# Nanobody mutations against an Acidobacteriota CdiI immunity protein domain-containing protein

Target: MTDQQIADYLRSNGYPEHLVRAGRAGLIDHWRRFVEQVERGYKFGLEDYRNDLDLRGILAMLEIDDAVQDLDRRFEALLTNRTTRVWETSAGDPFWDFGYPENAGLQLLEDIRNEGLIS

Starting nanobody, numbered sequentially: EVQLVESGGGLVQAGGSLRLSCAASGFTLSGYYTTWYRQAPGKEREWVAAIDKTDDIYYADSVKGRFTISRDNSKNTVYLQMNSLKPEDTAVYYCNVFRFRYGEAAKNYWGQGTQVTVSS

The predicted pose of the binder on its target:
Amino acid sequence: MTDQQIADYLRSNGYPEHLVRAGRAGLIDHWRRFVEQVERGYKFGLEDYRNDLDLRGILAMLEIDDAVQDLDRRFEALLTNRTTRVWETSAGDPFWDFGYPENAGLQLLEDIRNEGLIS
Amino acid sequence: EVQLVESGGGLVQAGGSLRLSCAASGFTLSGYYTTWYRQAPGKEREWVAAIDKTDDIYYADSVKGRFTISRDNSKNTVYLQMNSLKPEDTAVYYCNVFRFRYGEAAKNYWGQGTQVTVSS
């Protein structure tokens, strides 16, 4: 997708103007920051985690996958319990819909248990 | 119920300071990207400052160096410290929170706004 097409998508879907202006680079930067947070210890709950995965689904829809391959490798390496689907961002069962960070904080783990996703 | 409530507005002399608050109830603010907007009468709403959930901070050029955004997660509140205020900063200030959503519009909440008036 072109930079203009990405900006148009963000604007028409109600994203704030500073993100619309940052466009492709801004979306990639948000994914990078998520991956770095996971590497340091993800401190939010399951709803927050699912919303972060929604960003990755948006990157796939906007055809930005090649630009984040290295980030994806770093993130995937941190996942555990990968037979368990935790979210559904798109068809095709992308890797990020399964498992959760091995170093997740207590809030995420408690939420996952409360939904019966692990024992 | 989900609410955002802005407060801290008022009348202040040019060169003065105000601190705005955006308090959330019914949801946890720390998981959202928070943005301050402002709108003067007869003008379009303009972006002012943003803080994301990882504490990365962004400012519009017109306020950079004068305004500071911050978040206190224990109070579920985002602040906007406004220093060196100018008459052109006069506006209703709104906070907005959003999250990325795949397959639909961004999840957005807006506050009611708080009036800031800067007299010369």

All structures and binding outcomes here were predicted from modelled interfaces, not measured.

## Round 1: F98A, F100L, Y102D

The binder bearing these CDR3 mutations was predicted to stick less well than its parent, the starting design. Ala98 kept the target's Pro16 but lost Tyr15 and Leu19, while Leu100 gave up target Leu27 and His30. Tyr102 had covered target Asp54, Gly57, Ile58, Met61, Thr89 and Ser90, whereas Asp102 reached only Gly57. Reduced hydrophobic burial was a plausible cause.

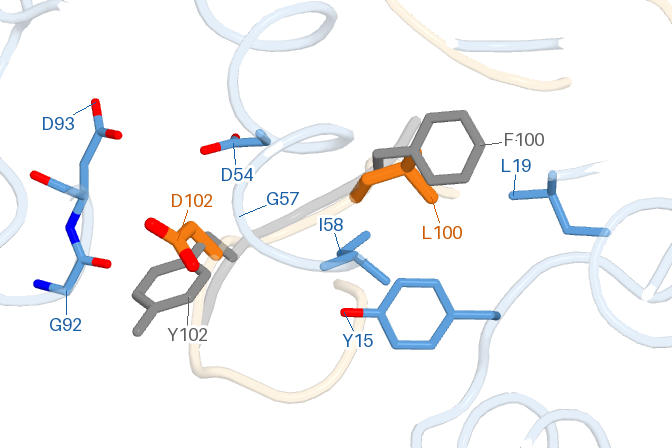
F100L and Y102D near target Tyr15, Leu19, Asp54, Gly57 and Ile58, with old side chains gray, new ones orange and target residues blue. Each close-up shows one of several predicted models, with close polar atoms joined by dashes; the text follows the consensus of the predictions, so the two can differ.

## Round 2: T35Y, F100V, R101N

Given these mutations, predicted binding dropped sharply. In the parent, Thr35 in CDR1 had rested against target His18, Phe100 had occupied the hydrophobic patch around target Tyr15, Leu55 and Ile58, and Arg101 had made a backbone hydrogen bond to that Tyr15. The variant could not be placed reliably, so its contacts offered no explanation.

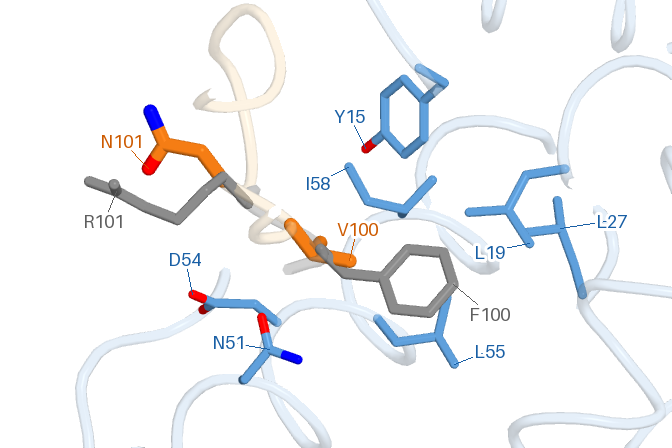
F100V and R101N near target Tyr15, Leu19, Leu55 and Ile58.

## Round 3: Y58K, Y102G

With this pair, modelled association was on par with the parent. The binder's CDR2 position 58 exchanged faint contact with target Asp29 and Arg33 for faint contact with His18. Gly102 gave up the tyrosine's broad packing but made a backbone hydrogen bond to target Asp54, and binder Tyr33 gained one to target His30. These may have compensated. The parent stayed.

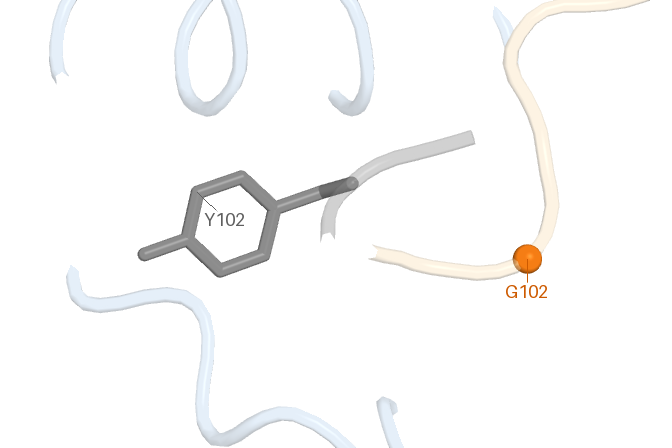
Y102G with the old binder overlaid on the new pose, and no target residue near enough to draw.

## Round 4: G31Y, F100Y

Introducing these tyrosines had little effect on predicted binding. Tyr31 in CDR1 lay against target Phe44 and Asp48, where glycine had only grazed Asp48. Tyr100 kept the phenylalanine's hydrophobic partners and hydrogen-bonded to target His30. The extra contacts brought no clear benefit, and neither mutation was kept.

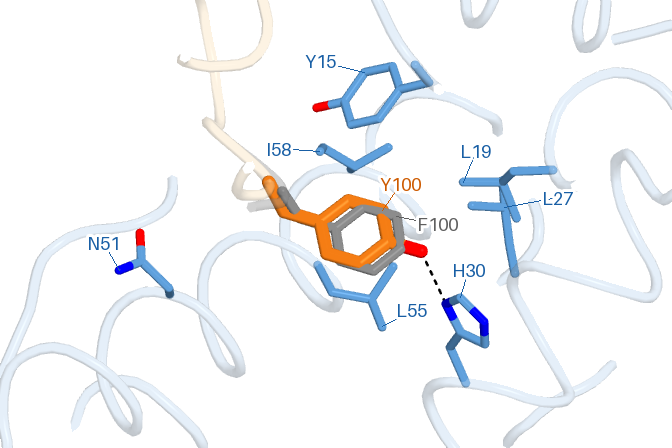
F100Y among target Tyr15, Leu19, Leu27, His30, Leu55 and Ile58.

## Round 5: R99S, Y102F

Computed affinity was diminished versus the parent. Phe102 touched the same target residues as the tyrosine had. Ser99 still met target Asn51 but lacked the arginine's salt bridge to Asp48. That lost charge pair was the likelier cause, though the mutations came together.

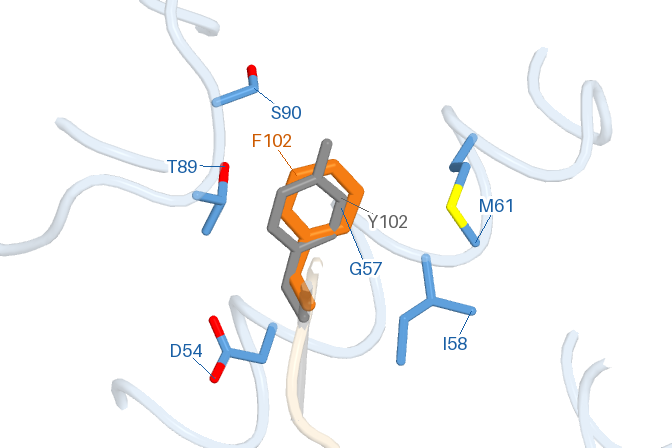
Y102F against target Asp54, Gly57, Ile58, Met61, Thr89 and Ser90.

## Round 6: Y33I, F100L

This round examined Y33I with F100L, and predicted binding was enhanced. Ile33 in CDR1 sat against target Pro16, whereas the tyrosine had leaned on His30. Leu100 kept target Tyr15, Leu55 and Ile58, left Leu19, Leu27 and His30, and added Asp54 contact and a backbone hydrogen bond to Asn51.

The smaller hydrophobic side chains may have let the loops seat more snugly. F100L had also appeared in round 1's weaker variant, so its value could not be separated from its partners. This design became the parent.

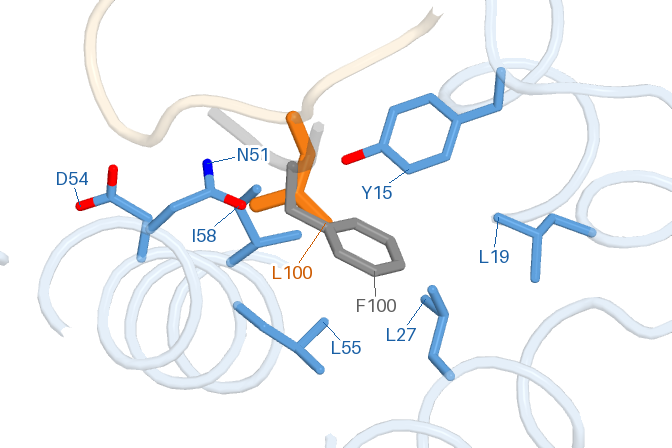
F100L near target Tyr15, Asn51, Asp54, Leu55 and Ile58.

## Round 7: A50V, F98W, Y102L

The binder bearing this trio was expected to stick less well than the new parent. Val50 in CDR2 met target His18 just as alanine had. Trp98 kept target Gly14, Tyr15 and Pro16 and hydrogen-bonded to the Gly14 backbone, but binder Asn108 lost its own bond there. Leu102 gained a backbone hydrogen bond to target Asp54 yet no longer reached Met61, Thr89 or Ser90. No single cause stood out.

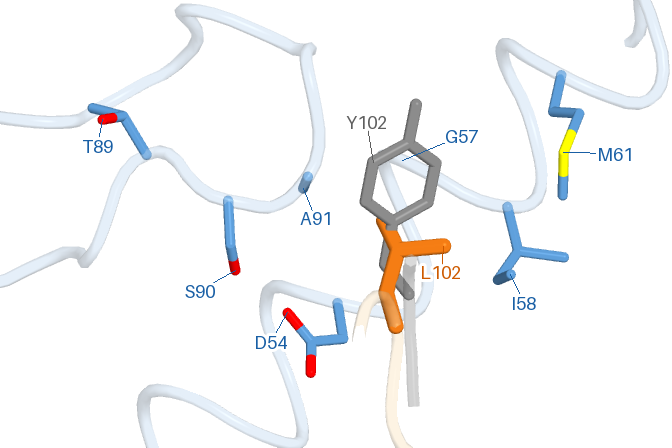
Y102L near target Asp54, Gly57, Ile58 and Met61.

## Round 8: Y58F, E104K, A106P

Given these mutations, predicted binding rose. Phe58 stayed against target His18 without the tyrosine's hydrogen bond to Arg33. In CDR3, position 104 had no lasting target contact before or after, and position 106 still only brushed target Asn13. Binder Arg99 and Tyr102, however, gained hydrogen bonds to target Asn51 and Asp54, respectively.

Proline may have stiffened the loop, and lysine may have suited the acidic surface nearby, but neither idea was tested alone. All three were carried forward.

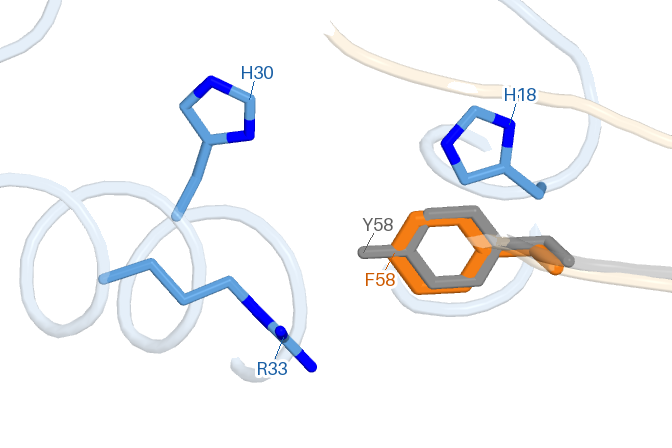
Y58F near target His18, His30 and Arg33.

## Round 9: I33L, T54P, R99Q

For this variant, modelled association was strongly disfavored relative to the parent. Leu33 still met target Pro16, while Pro54 in CDR2 touched target Arg33 in place of threonine's partner, Phe44. Gln99 lost the salt bridge to target Asp48 and the hydrogen bond to Asn51. The whole binder shifted, and Leu100 lost several partners, consistent with Arg99 having anchored the loop.

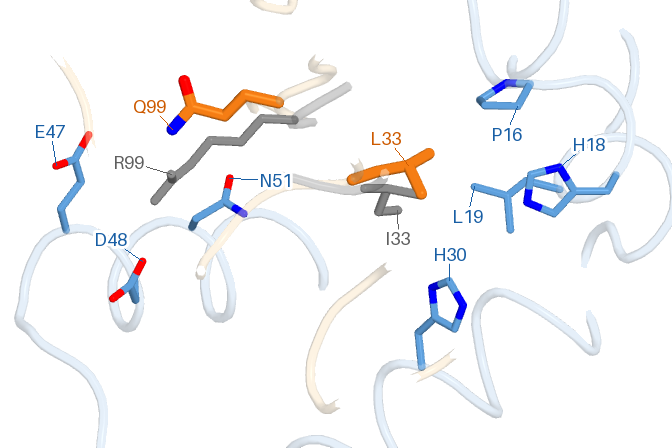
I33L and R99Q near target Pro16, Asp48 and Asn51.

## Round 10: T35I, A50M, F98N

When introduced, these mutations severely impaired predicted binding. The parent's Thr35, Ala50 and Phe98 all faced the target's Gly14 to His18 stretch. Crowding it while removing an aromatic ring might have spoiled the fit, but no trustworthy pose emerged to check this.

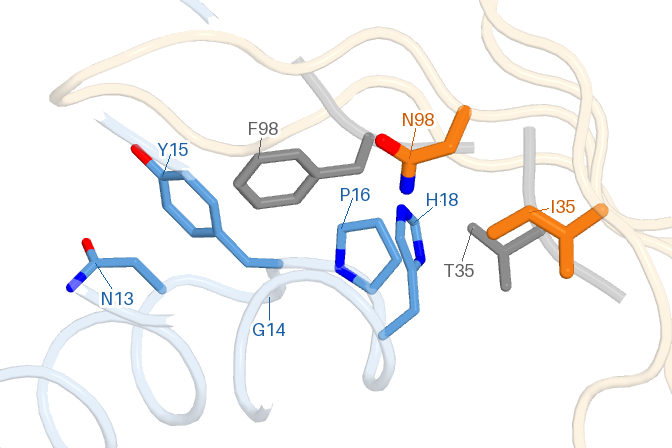
F98N and T35I near target Gly14, Tyr15, Pro16 and His18.

## Round 11: R99F

Computed affinity was greatly diminished versus the parent. Arginine had formed a salt bridge with target Asp48 and a hydrogen bond with Asn51, whereas phenylalanine merely skimmed Asn51. Binder Tyr37 and Tyr102 also lost hydrogen bonds. This lone mutation isolated Arg99's importance and suggested, in line with the serine and glutamine variants, that the acidic site needed a positive partner.

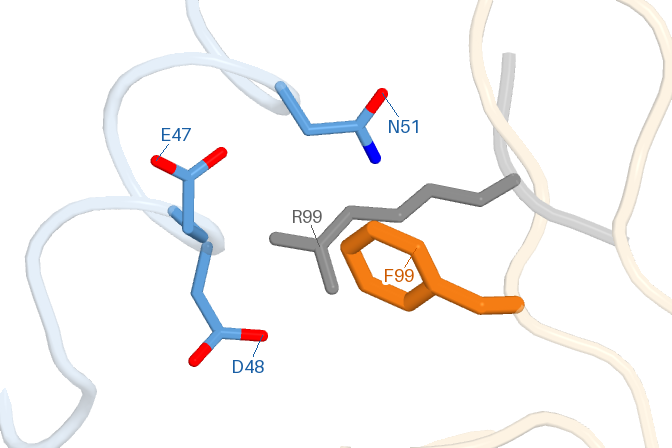
R99F beside target Glu47, Asp48 and Asn51.

## Round 12: F58Y, F98W, Y102F

Here three aromatic residues were swapped, and predicted binding fell steeply. Tyr58 restored the hydrogen bond to target Arg33, while Trp98 kept target Tyr15 and Pro16 but lost Gly14. Phe102 left target Gly57, Ile58 and Ala91 to lie against Arg50 and Asp54. Since Phe102 had stayed in place in round 5, the missing hydroxyl alone seemed unlikely to explain its move.

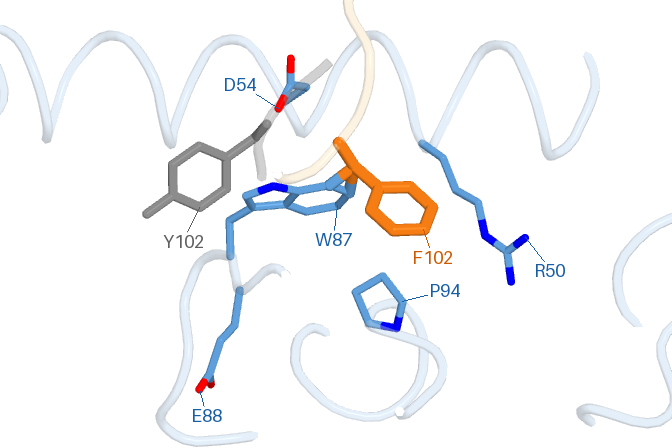
Y102F near target Arg50 and Asp54, with the old binder overlaid on the new pose.

## Round 13: G103D

The binder bearing G103D was predicted to stick about as well as the parent. This CDR3 glycine had only grazed target Ala91, and aspartate found no stable partner. Binder Arg99 and Tyr102 lost their hydrogen bonds to target Asn51 and Asp54, suggesting those bonds mattered less than the retained salt bridge. The mutation was not kept.

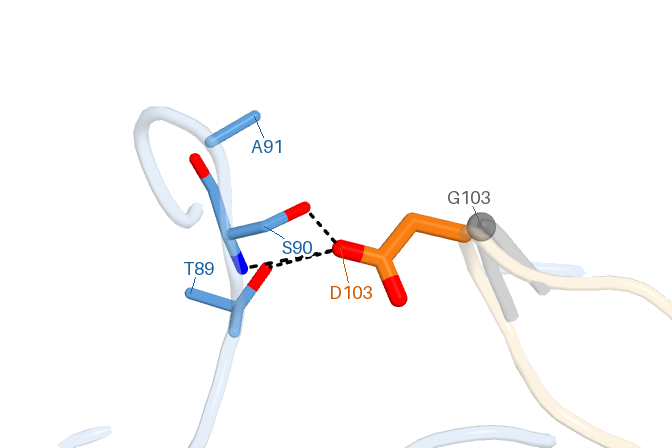
G103D near target Thr89, Ser90 and Ala91.

## Round 14: I33M, D52K

Given this pair, expected binding dropped sharply. In the parent, Ile33 had rested on target Pro16, and the binder's Asp52 in CDR2 had lightly touched target His30. The longer side chains, one with reversed charge, may not have fitted, but the model was too uncertain to tell.

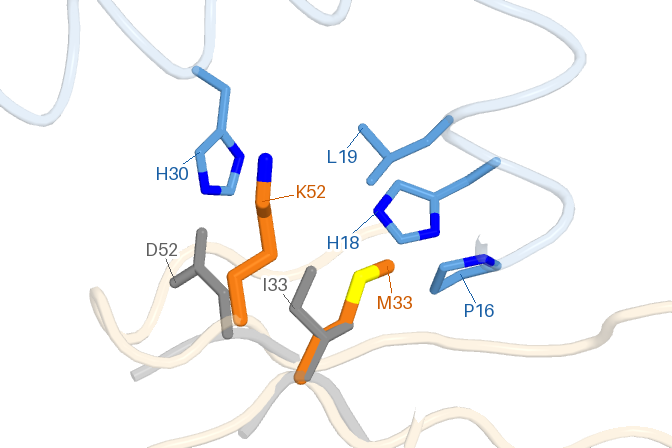
I33M and D52K near target Pro16, His18, Leu19 and His30, with the variant overlaid on the parent's pose.

## Round 15: T35Q, T54K, R101N

With these mutations, predicted association was heavily disfavored. Gln35 pressed closer to target Pro16 and hydrogen-bonded to the Glu17 backbone, while binder Tyr37 lost its bond there. Lys54 kept target Phe44 and added a hydrogen bond to Gln37 and a salt bridge to target Asp52. Asn101, like the arginine, made only glancing contact. The contacts did not explain so large a loss.

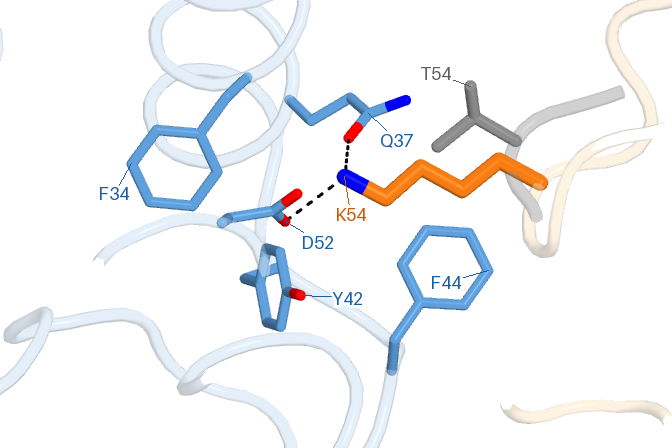
T54K near target Phe34, Gln37, Phe44 and Asp52.

## Round 16: T54Y

On its own, T54Y improved predicted binding. Threonine had touched target Phe44, whereas Tyr54 lay along target Arg33, Phe34 and Gln37, with a backbone hydrogen bond to Arg33 and another hydrogen bond to target Asp52. The binder's own Asp52 also settled against target His30. A ring with a polar tip apparently suited this mixed surface, and the mutation was kept.

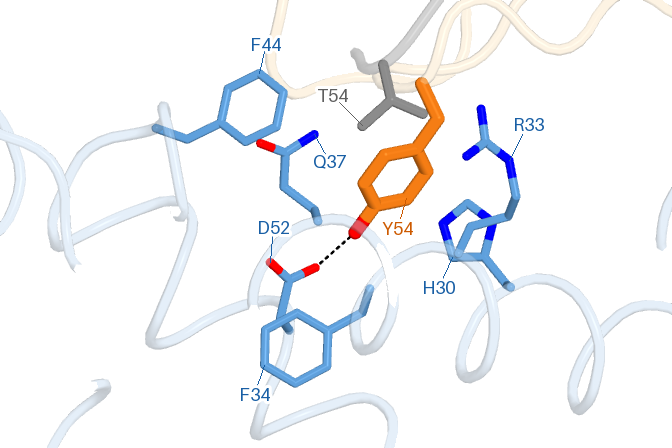
T54Y near target Arg33, Phe34, Gln37, Phe44 and Asp52.

## The best design

The best design carried Y33I, T54Y, Y58F, F100L, E104K and A106P. It had a confidently modelled interface and was predicted to bind far better than the start.

Its sequence: EVQLVESGGGLVQAGGSLRLSCAASGFTLSGYITTWYRQAPGKEREWVAAIDKYDDIFYADSVKGRFTISRDNSKNTVYLQMNSLKPEDTAVYYCNVFRLRYGKAPKNYWGQGTQVTVSS

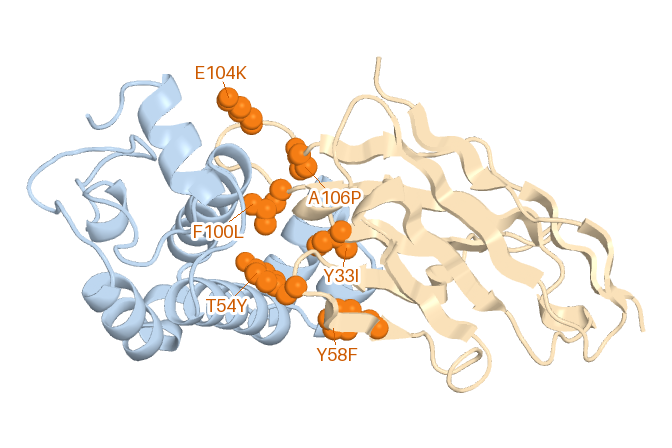
The whole final complex, with the target pale blue, the binder pale orange and the mutated side chains as orange spheres.

## What this target wants

The predictions most clearly favored arginine at binder position 99, facing target Asp48 and Asn51, and tyrosine at 54, along the target helix bearing Arg33 and Gln37. Both were supported by single mutations.

Grouped mutations favored hydrophobic cover for the target's Gly14 to His18 stretch, from binder Ile33, Phe58 and Phe98, with Leu100 against target Tyr15 and Leu55. Binder Tyr102 covered target Gly57, Ile58 and Met61, although one variant tolerated glycine there. Binder Lys53 and Asp56 supplied salt bridges to target Asp52 and Arg33 but were never varied.

The predictions argued against removing the charge at binder position 99 and, less firmly, against enlarging Thr35 or Ala50 or replacing Phe98, changes that were only tried in combinations. Extra contacts alone did not guarantee better predicted binding.